# Substitutions in a minibinder against a Streptomyces SsgA family regulator

The target is an SsgA family sporulation and cell division regulator from Streptomyces.

Target sequence: MSVVEQYARAHVVTDSPEAEDAVPVLLRYDSEADPLSVHVNLPGLHEGPHDWEFSRDLMERGLSVPATSGGVSIWPCGRVQAVIEFHSAEGVEVMQFDSHALLRFLRRTYTAGAPVGR

Starting binder: NEIEELFEKAREFIYEEPPEELKKHLEEIEKMIEESKDKGFTSKDLRLLKFMESILKEKLEELEEEERKKLLN

Predicted complex (target, then binder):
């Protein structure tokens, strides 16, 4: 299957002061359309951007040590959480995820694999 | 903006600086939060500052616990 989708709960720090207000965020990977990148979508009502794209390699690196590419920074926070910063001309959006959810998503994207012989 | 720049720096000082420098940064952030009443910071700015405060406090507790364990050995 070429598409991997997973909801992961995130505290969208820039939208809400309370961690218990975490919302589902859609993580998506399509090995046929864009095998090098992952897509993050914030559904529902949100002022500002709802969609972001960055390299899968960045997510993998950022879950172990702070990593930045373009306008996206990812870094571990404590033992079980990770922060993703999305920078743009309009400011920053900051999301805090359970790192296990992101690791599970990455594992799924690697088992999906890229098609061979296309 | 000043708060986005401070957040960008937080990544560097959380992982590289000793506890005494982290305490100085925490004091600066707490002062900015107190001053927010008078400066008209946006709600987004304040949420970023409070997030940074919580992360630094957690990191300092972690570092202080590690140091206490070394002294008890």
């Amino acid at each position: 299957m070429s598409v991997v989708e997973q909801y992961a709960r995130a505290h969208v720090v820039t939208d809400s002061p309370e961690a218990e207000d975490a919302v589902p965020v859609l993580l998506r990977y399509d090995s046929e359309a864009d095998p090098l990148s992952v897509h993050v979508n914030l559904p529902g009502l949100h002022e500002g951007p709802h969609d972001w794209e960055f390299s899968r390699d960045l997510m993998e690196r950022g879950l172990s040590v702070p990593a930045t590419s373009g306008g996206v920074s990812i870094w571990p926070c404590g033992r079980v959480q990770a922060v993703i910063e999305f920078h743009s001309a309009e400011g920053v959006e900051v999301m805090q995820f359970d790192s296990h959810a992101l690791l599970r998503f990455l594992r799924r994207t690697y088992t999906a694999g890229a098609p061979v012989g296309r | 903006n000043e708060i986005e720049e401070l957040f960008e720096k937080a990544r560097e000082f959380i992982y590289e600086e000793p506890p005494e420098e982290l305490k100085k940064h925490l004091e600066e952030i707490e002062k900015m939060i107190e001053e927010s009443k008078d400066k008209g910071f946006t709600s987004k700015d304040l949420r970023l500052l409070k997030f940074m405060e919580s992360i630094l406090k957690e990191k300092l507790e972690e570092l202080e616990e590690e140091e206490r364990k070394k002294l008890l050995n």

Every structure and binding effect described here is inferred by computation rather than observed in an experiment.

## Lysine 44 to glycine

The way I see it, changing binder lysine 44 to glycine is a large loss for predicted binding. Lys44, in helix 3, lies against target Thr14, hydrogen bonds to the backbone of Val92 and forms a salt bridge with Glu93. With glycine, the binder has no reliable placement on the target. Losing these side-chain interactions is the likely cause, though glycine may also loosen the helix.

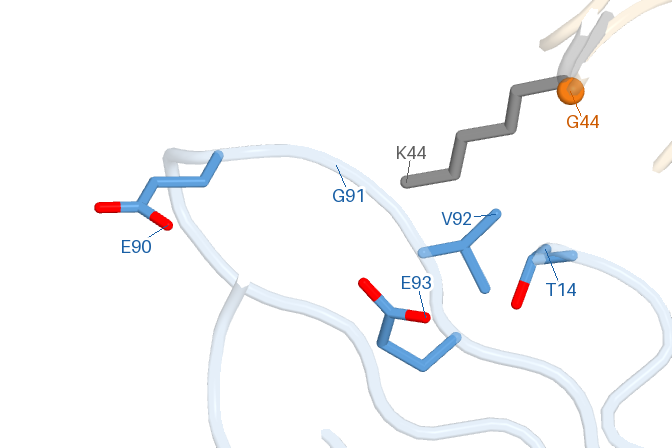
Lysine 44 to glycine, overlaid on the earlier pose near Thr14, Val92 and Glu93, with the old side chain gray, the new residue orange and the target's residues blue. Dashes in these pictures mark polar contacts in a single prediction; the text counts only contacts that most of the models share.

## Glutamate 62 to isoleucine

Swapped into the starting design, glutamate 62 to isoleucine boosts predicted binding. Glu62, further along helix 3, has no lasting target contact, whereas Ile62 rests on the target loop at Gly78 and Arg79. Binder Glu58 also reaches Gly78 and Glu65 pairs with Arg79, while Arg47 and Ile55 lose their packing on target Thr14 and Cys77, respectively. A nonpolar side chain probably helps seat the helix on this loop. The variant becomes the running best.

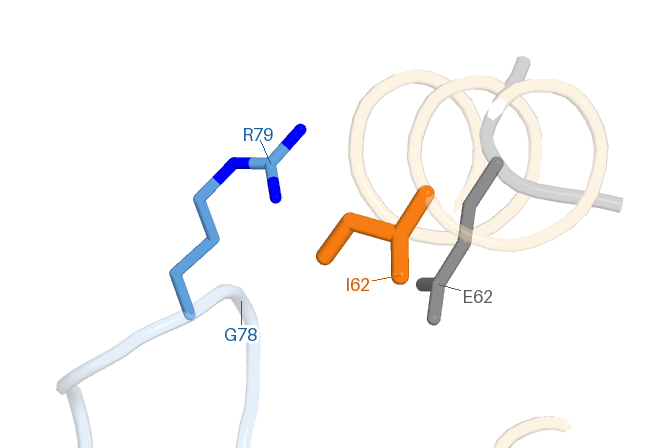
Glutamate 62 to isoleucine, with target Gly78 and Arg79.

## Phenylalanine 7 to leucine

The binder is modified in helix 1 by phenylalanine 7 to leucine, and its predicted affinity rises. Phe7 touches target Trp75, Glu85 and Val94; Leu7 keeps only Glu85. Binder Phe51 picks up Val94, while Glu8 loses target His87 and Lys44 stops packing against Val92. The contacts do not readily explain the gain, although a smaller side chain may let its neighbours settle better. Leu7 is carried forward.

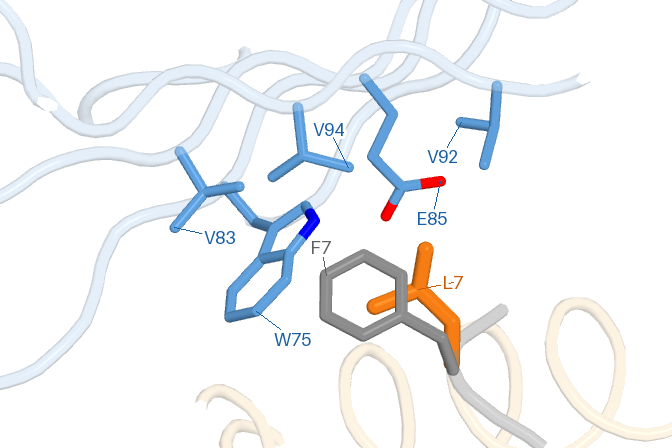
Phenylalanine 7 to leucine, with target Trp75, Glu85 and Val94.

## Histidine 25 to leucine, glutamate 34 to lysine and glutamate 66 to aspartate

Here histidine 25 to leucine, glutamate 34 to lysine and glutamate 66 to aspartate are examined together, and predicted binding is enhanced. Positions 25 and 34, in helix 2, have no regular target contact before or after. In helix 3, Asp66 forms a salt bridge with target Arg79 that Glu66 does not. That bridge is the visible difference, but this variant cannot assign credit to any one substitution. All three enter the running best.

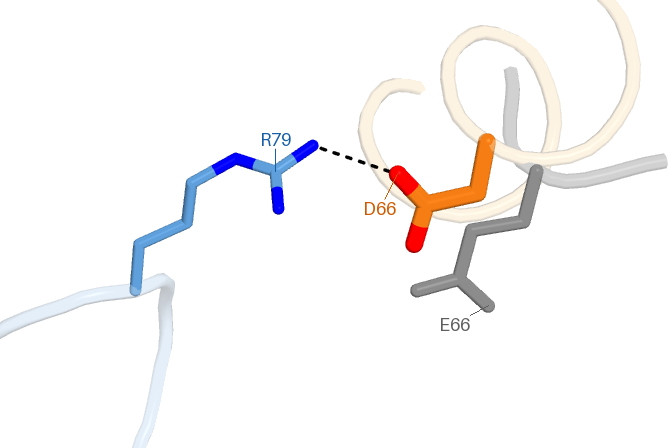
Glutamate 66 to aspartate, with target Arg79.

## Aspartate 45 to glutamine

When introduced into this binder, aspartate 45 to glutamine has essentially no effect on predicted binding. Although next to Lys44 in helix 3, neither side chain holds a contact with the target, so the negative charge appears dispensable. The running best keeps Asp45.

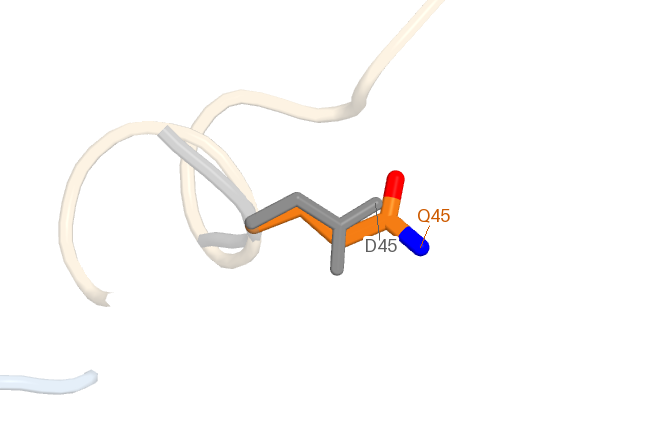
Aspartate 45 to glutamine, with no target residue near enough to draw.

## Proline 18 to aspartate

My reading of the prediction is that proline 18 to aspartate greatly weakens binding. Neither residue at this binder loop position engages the target. Elsewhere, binder Ile14 gains target Pro66 and Pro76, Arg47 gains a hydrogen bond to the Asp15 backbone, and Arg11 loses its bond to Ser73. These shifts do not clearly account for so large a drop; proline's rigidity may help shape the loop after helix 1. Pro18 stays.

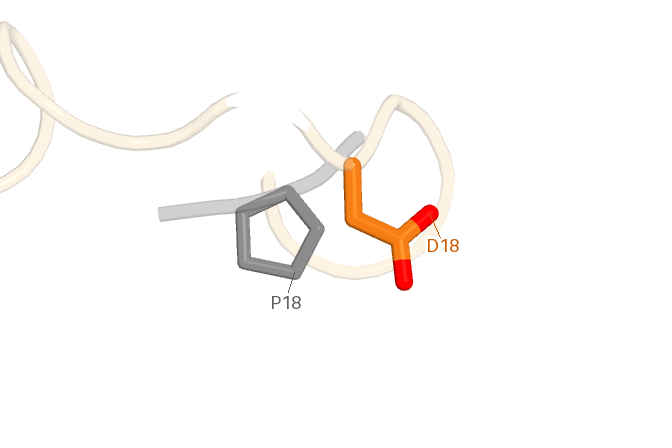
Proline 18 to aspartate, with no target residue within drawing range.

## Lysine 44 to glutamate

As I see it, lysine 44 to glutamate is a major loss for computed binding. The modelled complex becomes uncertain, so no new contacts can be described. Glutamate would put a negative charge beside target Glu93, and it cannot replace lysine as a hydrogen-bond donor to the Val92 backbone. As with glycine, the missing amino group is a plausible cause, and Lys44 is retained.

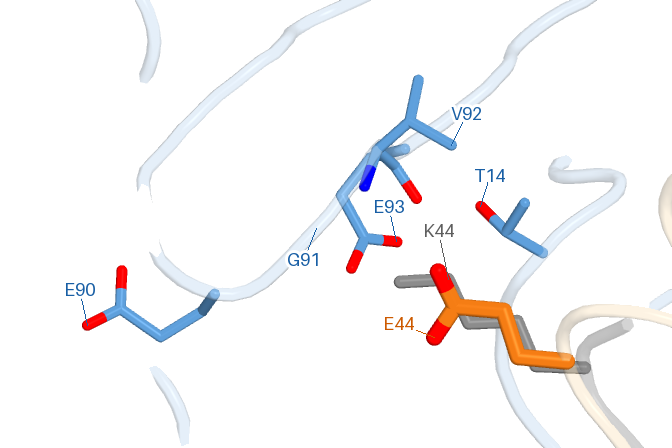
Lysine 44 to glutamate, overlaid on the earlier pose near target Thr14, Val92 and Glu93.

## Arginine 11 to glycine

Swapped into the running best, arginine 11 to glycine severely impairs predicted binding. From helix 1, Arg11 lies against target Pro66, Ser73 and Trp75, hydrogen bonds to Ser73 and forms a salt bridge with Glu85. The glycine variant finds no convincing binding position. Arginine's length and charged tip probably let it serve both the ring surfaces and the polar groups here, so it stays.

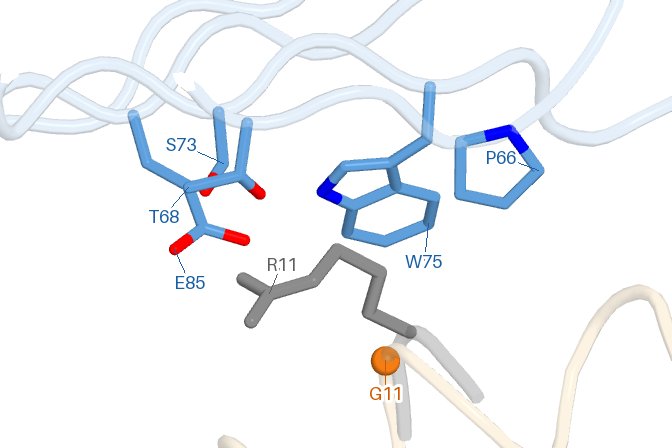
Arginine 11 to glycine, overlaid on the earlier pose near target Pro66, Ser73, Trp75 and Glu85.

## Arginine 47 to phenylalanine

With arginine 47 changed to phenylalanine, the binder's predicted affinity falls steeply. Arg47, in helix 3, touches target Thr14 and hydrogen bonds to its backbone. With Phe47, the binder cannot be placed with confidence. A rigid ring with no hydrogen-bond donor seems poorly suited to this polar target loop. The substitution is dropped.

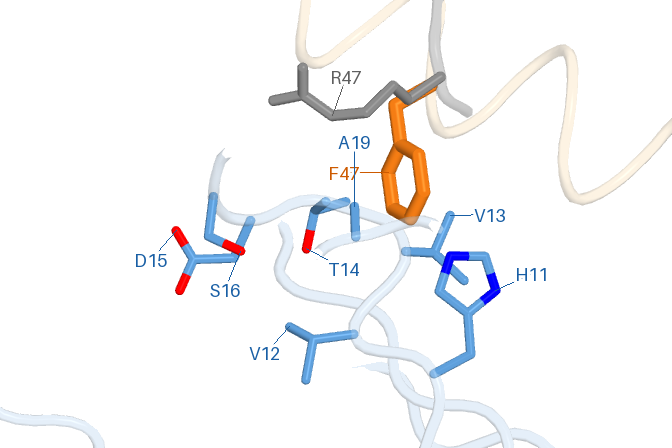
Arginine 47 to phenylalanine, overlaid on the earlier pose near target Val13, Thr14, Asp15 and Ser16.

## Glutamate 8 to alanine, phenylalanine 13 to tyrosine and phenylalanine 51 to tryptophan

Here glutamate 8 to alanine, phenylalanine 13 to tyrosine and phenylalanine 51 to tryptophan are combined, and predicted binding is largely unaffected. The two helix 1 positions make no sustained target contact in either form. In helix 3, Phe51 covers target Val13, Val83, Val94 and Gln96. Trp51 keeps the valines, adds Trp75 and hydrogen bonds to Gln96. Binder Ile55 gains target Cys77, but Arg11 loses its bond to Ser73. The patch appears to have room for a larger aromatic, though the three effects could offset one another. None is adopted.

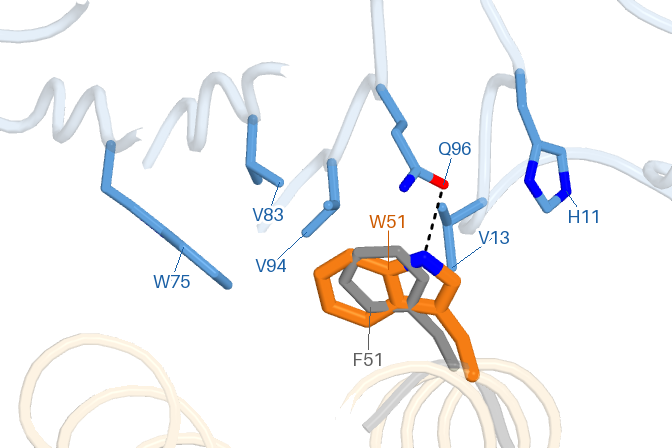
Phenylalanine 51 to tryptophan, with target Val13, Trp75, Val83, Val94 and Gln96.

## Lysine 44 to leucine

When introduced into this binder, lysine 44 to leucine sharply impairs modelled binding. Leu44 still touches target Thr14, but the Val92 hydrogen bond and Glu93 salt bridge are gone. Since leucine suits a helix and preserves that packing, the result points to lysine's charged tip as the important part. The running best is unchanged.

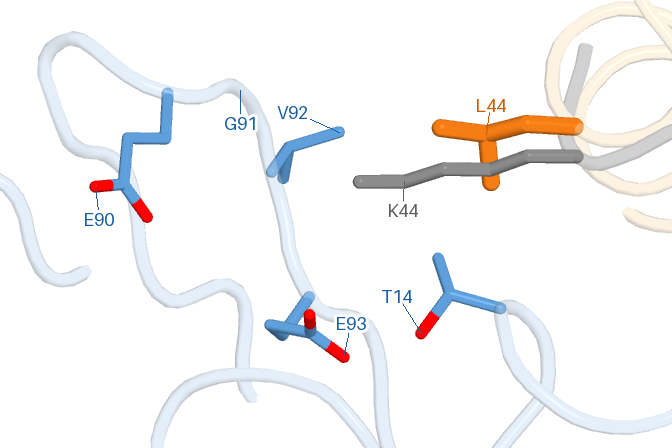
Lysine 44 to leucine, with target Thr14, Val92 and Glu93.

## Arginine 47 to histidine, leucine 48 to phenylalanine and glutamate 58 to serine

My guess from the prediction is that arginine 47 to histidine, leucine 48 to phenylalanine and glutamate 58 to serine together weaken binding greatly. In the running best, Arg47 bonds to target Thr14, Leu48 sits against Thr14 and Val94, and Glu58 only grazes Gly78 and Arg79. The variant has no dependable bound arrangement. Two adjacent rings may crowd helix 3 against the target, but this variant cannot separate the three effects. It is set aside.

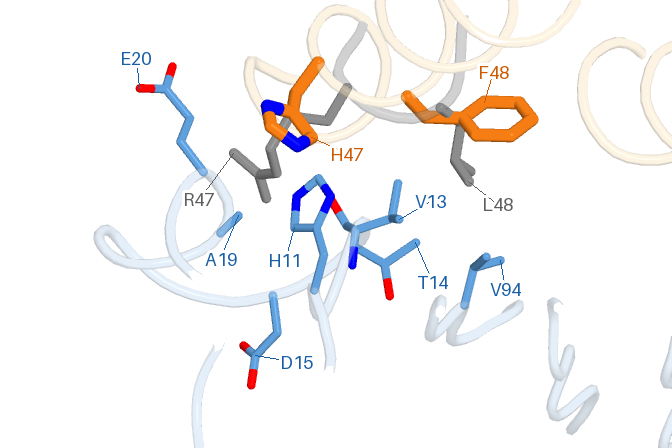
Arginine 47 to histidine and leucine 48 to phenylalanine, overlaid on the earlier pose near target Val13, Thr14 and Val94.

## Lysine 44 to isoleucine

To my eye, lysine 44 to isoleucine is a heavy loss for predicted binding. Like leucine, isoleucine keeps the contact with target Thr14 and gives up the polar links to Val92 and Glu93. A different nonpolar shape evidently does not replace the amino group, and Lys44 remains.

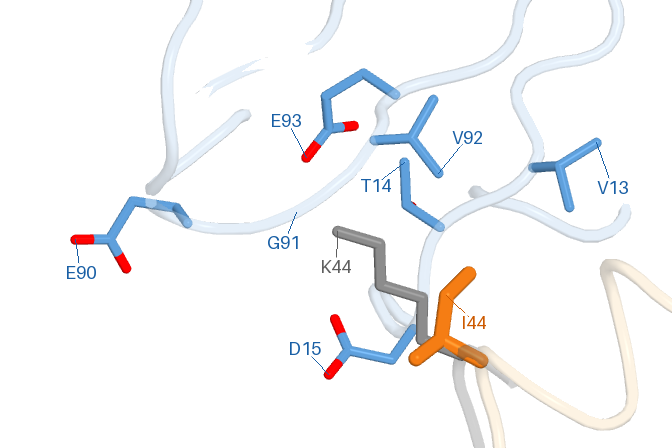
Lysine 44 to isoleucine, with target Thr14, Val92 and Glu93.

## Arginine 47 to asparagine

Swapped into the running best, arginine 47 to asparagine does not appreciably alter predicted binding. Asn47 no longer packs against target Thr14, but hydrogen bonds to the backbones of both Thr14 and Ser16. Binder Leu7, Ile14 and Ser43 gain target Val92, Trp75 and Asp15, respectively, while Leu48 loses Thr14. Taken with the phenylalanine result, this suggests that backbone hydrogen bonding matters more here than positive charge. With no gain, Arg47 stays.

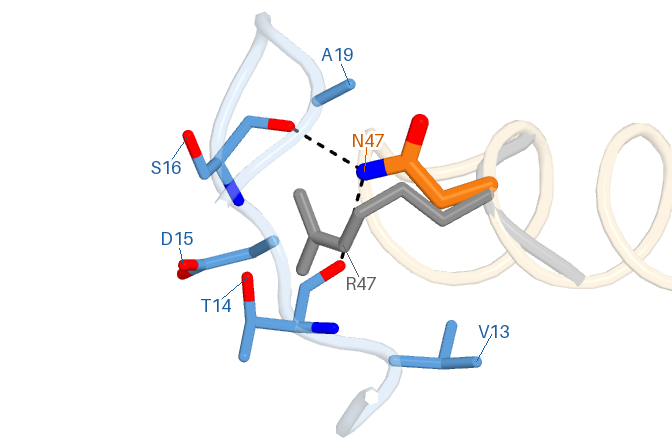
Arginine 47 to asparagine, with target Thr14, Asp15 and Ser16.

## Arginine 11 to asparagine, isoleucine 62 to valine and glutamate 65 to lysine

The binder receives arginine 11 to asparagine, isoleucine 62 to valine and glutamate 65 to lysine, and its expected affinity falls a long way. No trustworthy complex emerges. Asparagine lacks the reach and charge that Arg11 brings to target Trp75 and Glu85, valine offers less surface to Gly78 and Arg79, and lysine puts a like charge where Glu65 pairs with Arg79. Any of these could contribute, and none is kept.

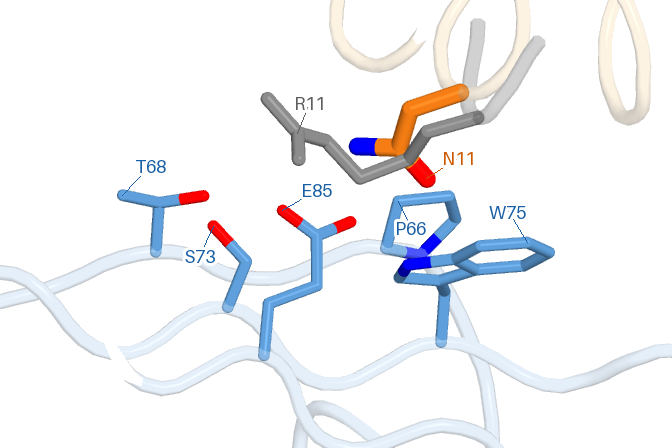
Arginine 11 to asparagine, overlaid on the earlier pose near target Pro66, Ser73, Trp75 and Glu85.

## Leucine 48 to phenylalanine

Here leucine 48 to phenylalanine is examined alone, and predicted binding is greatly diminished. Phe48 keeps target Val94 but trades Thr14 for Glu85 and Val92. Binder Ile14 and Ile55 gain target Trp75 and Cys77, yet Leu7 loses Glu85, Arg11 loses its hydrogen bond to Ser73, and Lys44 loses its bond to Val92. The ring probably disturbs its neighbours at too high a cost, and could be enough to explain the earlier drop in the triple variant containing it. Leu48 is retained.

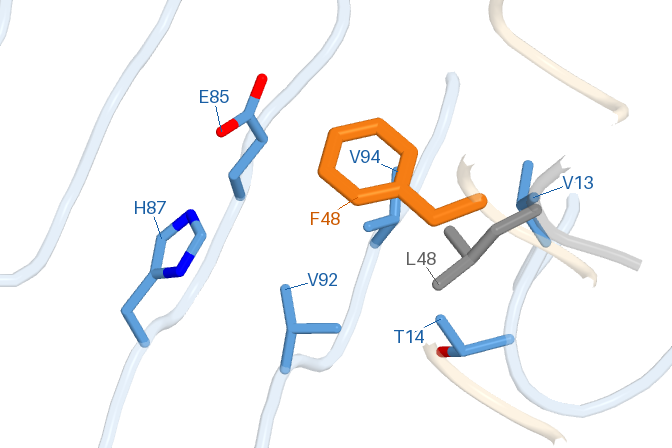
Leucine 48 to phenylalanine, with target Thr14, Glu85, Val92 and Val94.

## Tyrosine 15 to phenylalanine, arginine 47 to lysine and glutamate 58 to glycine

When introduced together, tyrosine 15 to phenylalanine, arginine 47 to lysine and glutamate 58 to glycine impair predicted binding. Phe15, in helix 1, preserves tyrosine's contacts with target Val65 and Pro66. Lys47 loses the Thr14 hydrogen bond and merely brushes Val13 and Ser16, while Gly58 gives up a faint contact with Gly78 and Arg79. Binder Phe51 trades target Gln96 for Trp75, and Ile55 gains Cys77. The lost bond and a glycine within helix 3 are both plausible causes, but neither is isolated. The running best stands.

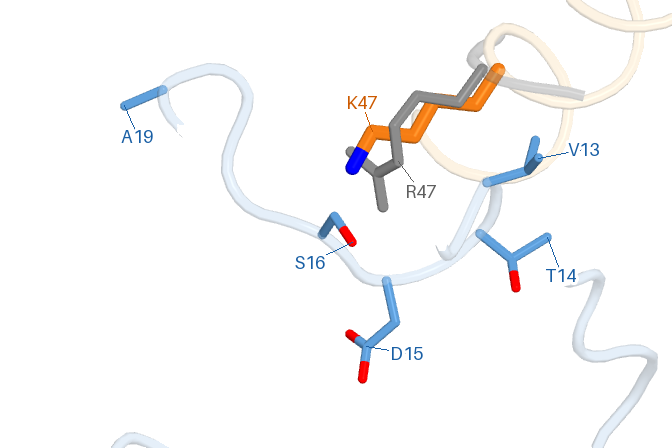
Arginine 47 to lysine, with target Val13, Thr14 and Ser16.

## Aspartate 66 to glutamate

My reading is that aspartate 66 to glutamate leaves predicted binding about unchanged. This reversion removes the position's salt bridge to target Arg79, so that bridge seems to add little. It also suggests that the earlier gain owes something to Leu25 or Lys34, for reasons the contacts do not reveal. Asp66 is kept.

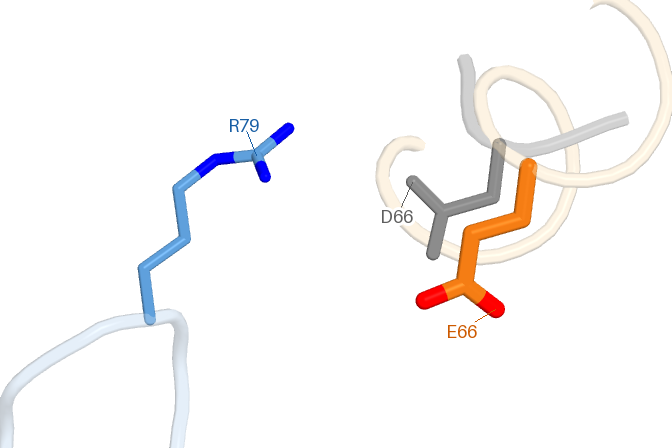
Aspartate 66 to glutamate, with target Arg79.

## The resulting design and the target's preferences

The overall best carries phenylalanine 7 to leucine, histidine 25 to leucine, glutamate 34 to lysine, glutamate 62 to isoleucine and glutamate 66 to aspartate. It is predicted to bind far better than the starting design, with a confidently modelled interface.

Final binder: NEIEELLEKAREFIYEEPPEELKKLLEEIEKMIKESKDKGFTSKDLRLLKFMESILKEKLEILEEDERKKLLN

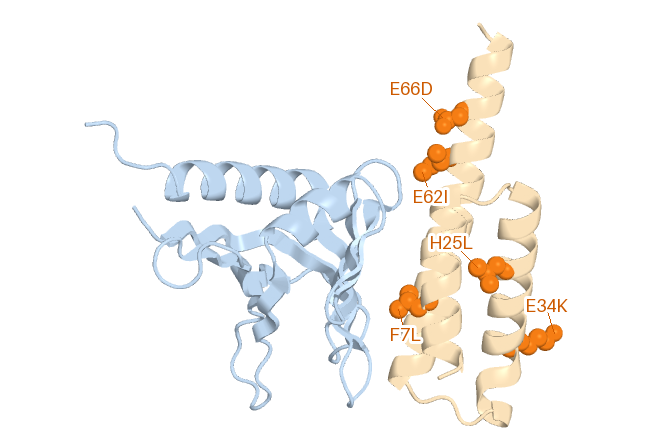
The whole final complex, with the target pale blue, the binder pale orange and side chains that differ from the start as orange spheres.

The predictions favor two long, positively charged binder anchors: Lys44 for target Glu93 and the Val92 backbone, and Arg11 for Glu85, Ser73 and the surfaces of Pro66 and Trp75. At binder position 47, they favor a side chain that hydrogen bonds to the target's Thr14 backbone, with arginine and asparagine doing about equally well.

Around these anchors, they favor nonpolar side chains of suitable size, with leucine preferred to phenylalanine at binder positions 7 and 48. An aromatic at 51 covers target Val13, Val83 and Val94, while binder Tyr15 covers Val65 and Pro66, and Ile55 meets Trp75. The target's Gly78–Arg79 loop is better served by isoleucine than glutamate at binder position 62. Binder Glu65 pairs with Arg79, though its contribution is not isolated, and either acidic residue serves at 66.

The predictions argue against glycine, acidic or nonpolar residues at binder position 44, glycine at 11, and phenylalanine at 47 or 48. They also favor keeping binder Pro18, even though it makes no lasting contact with the target.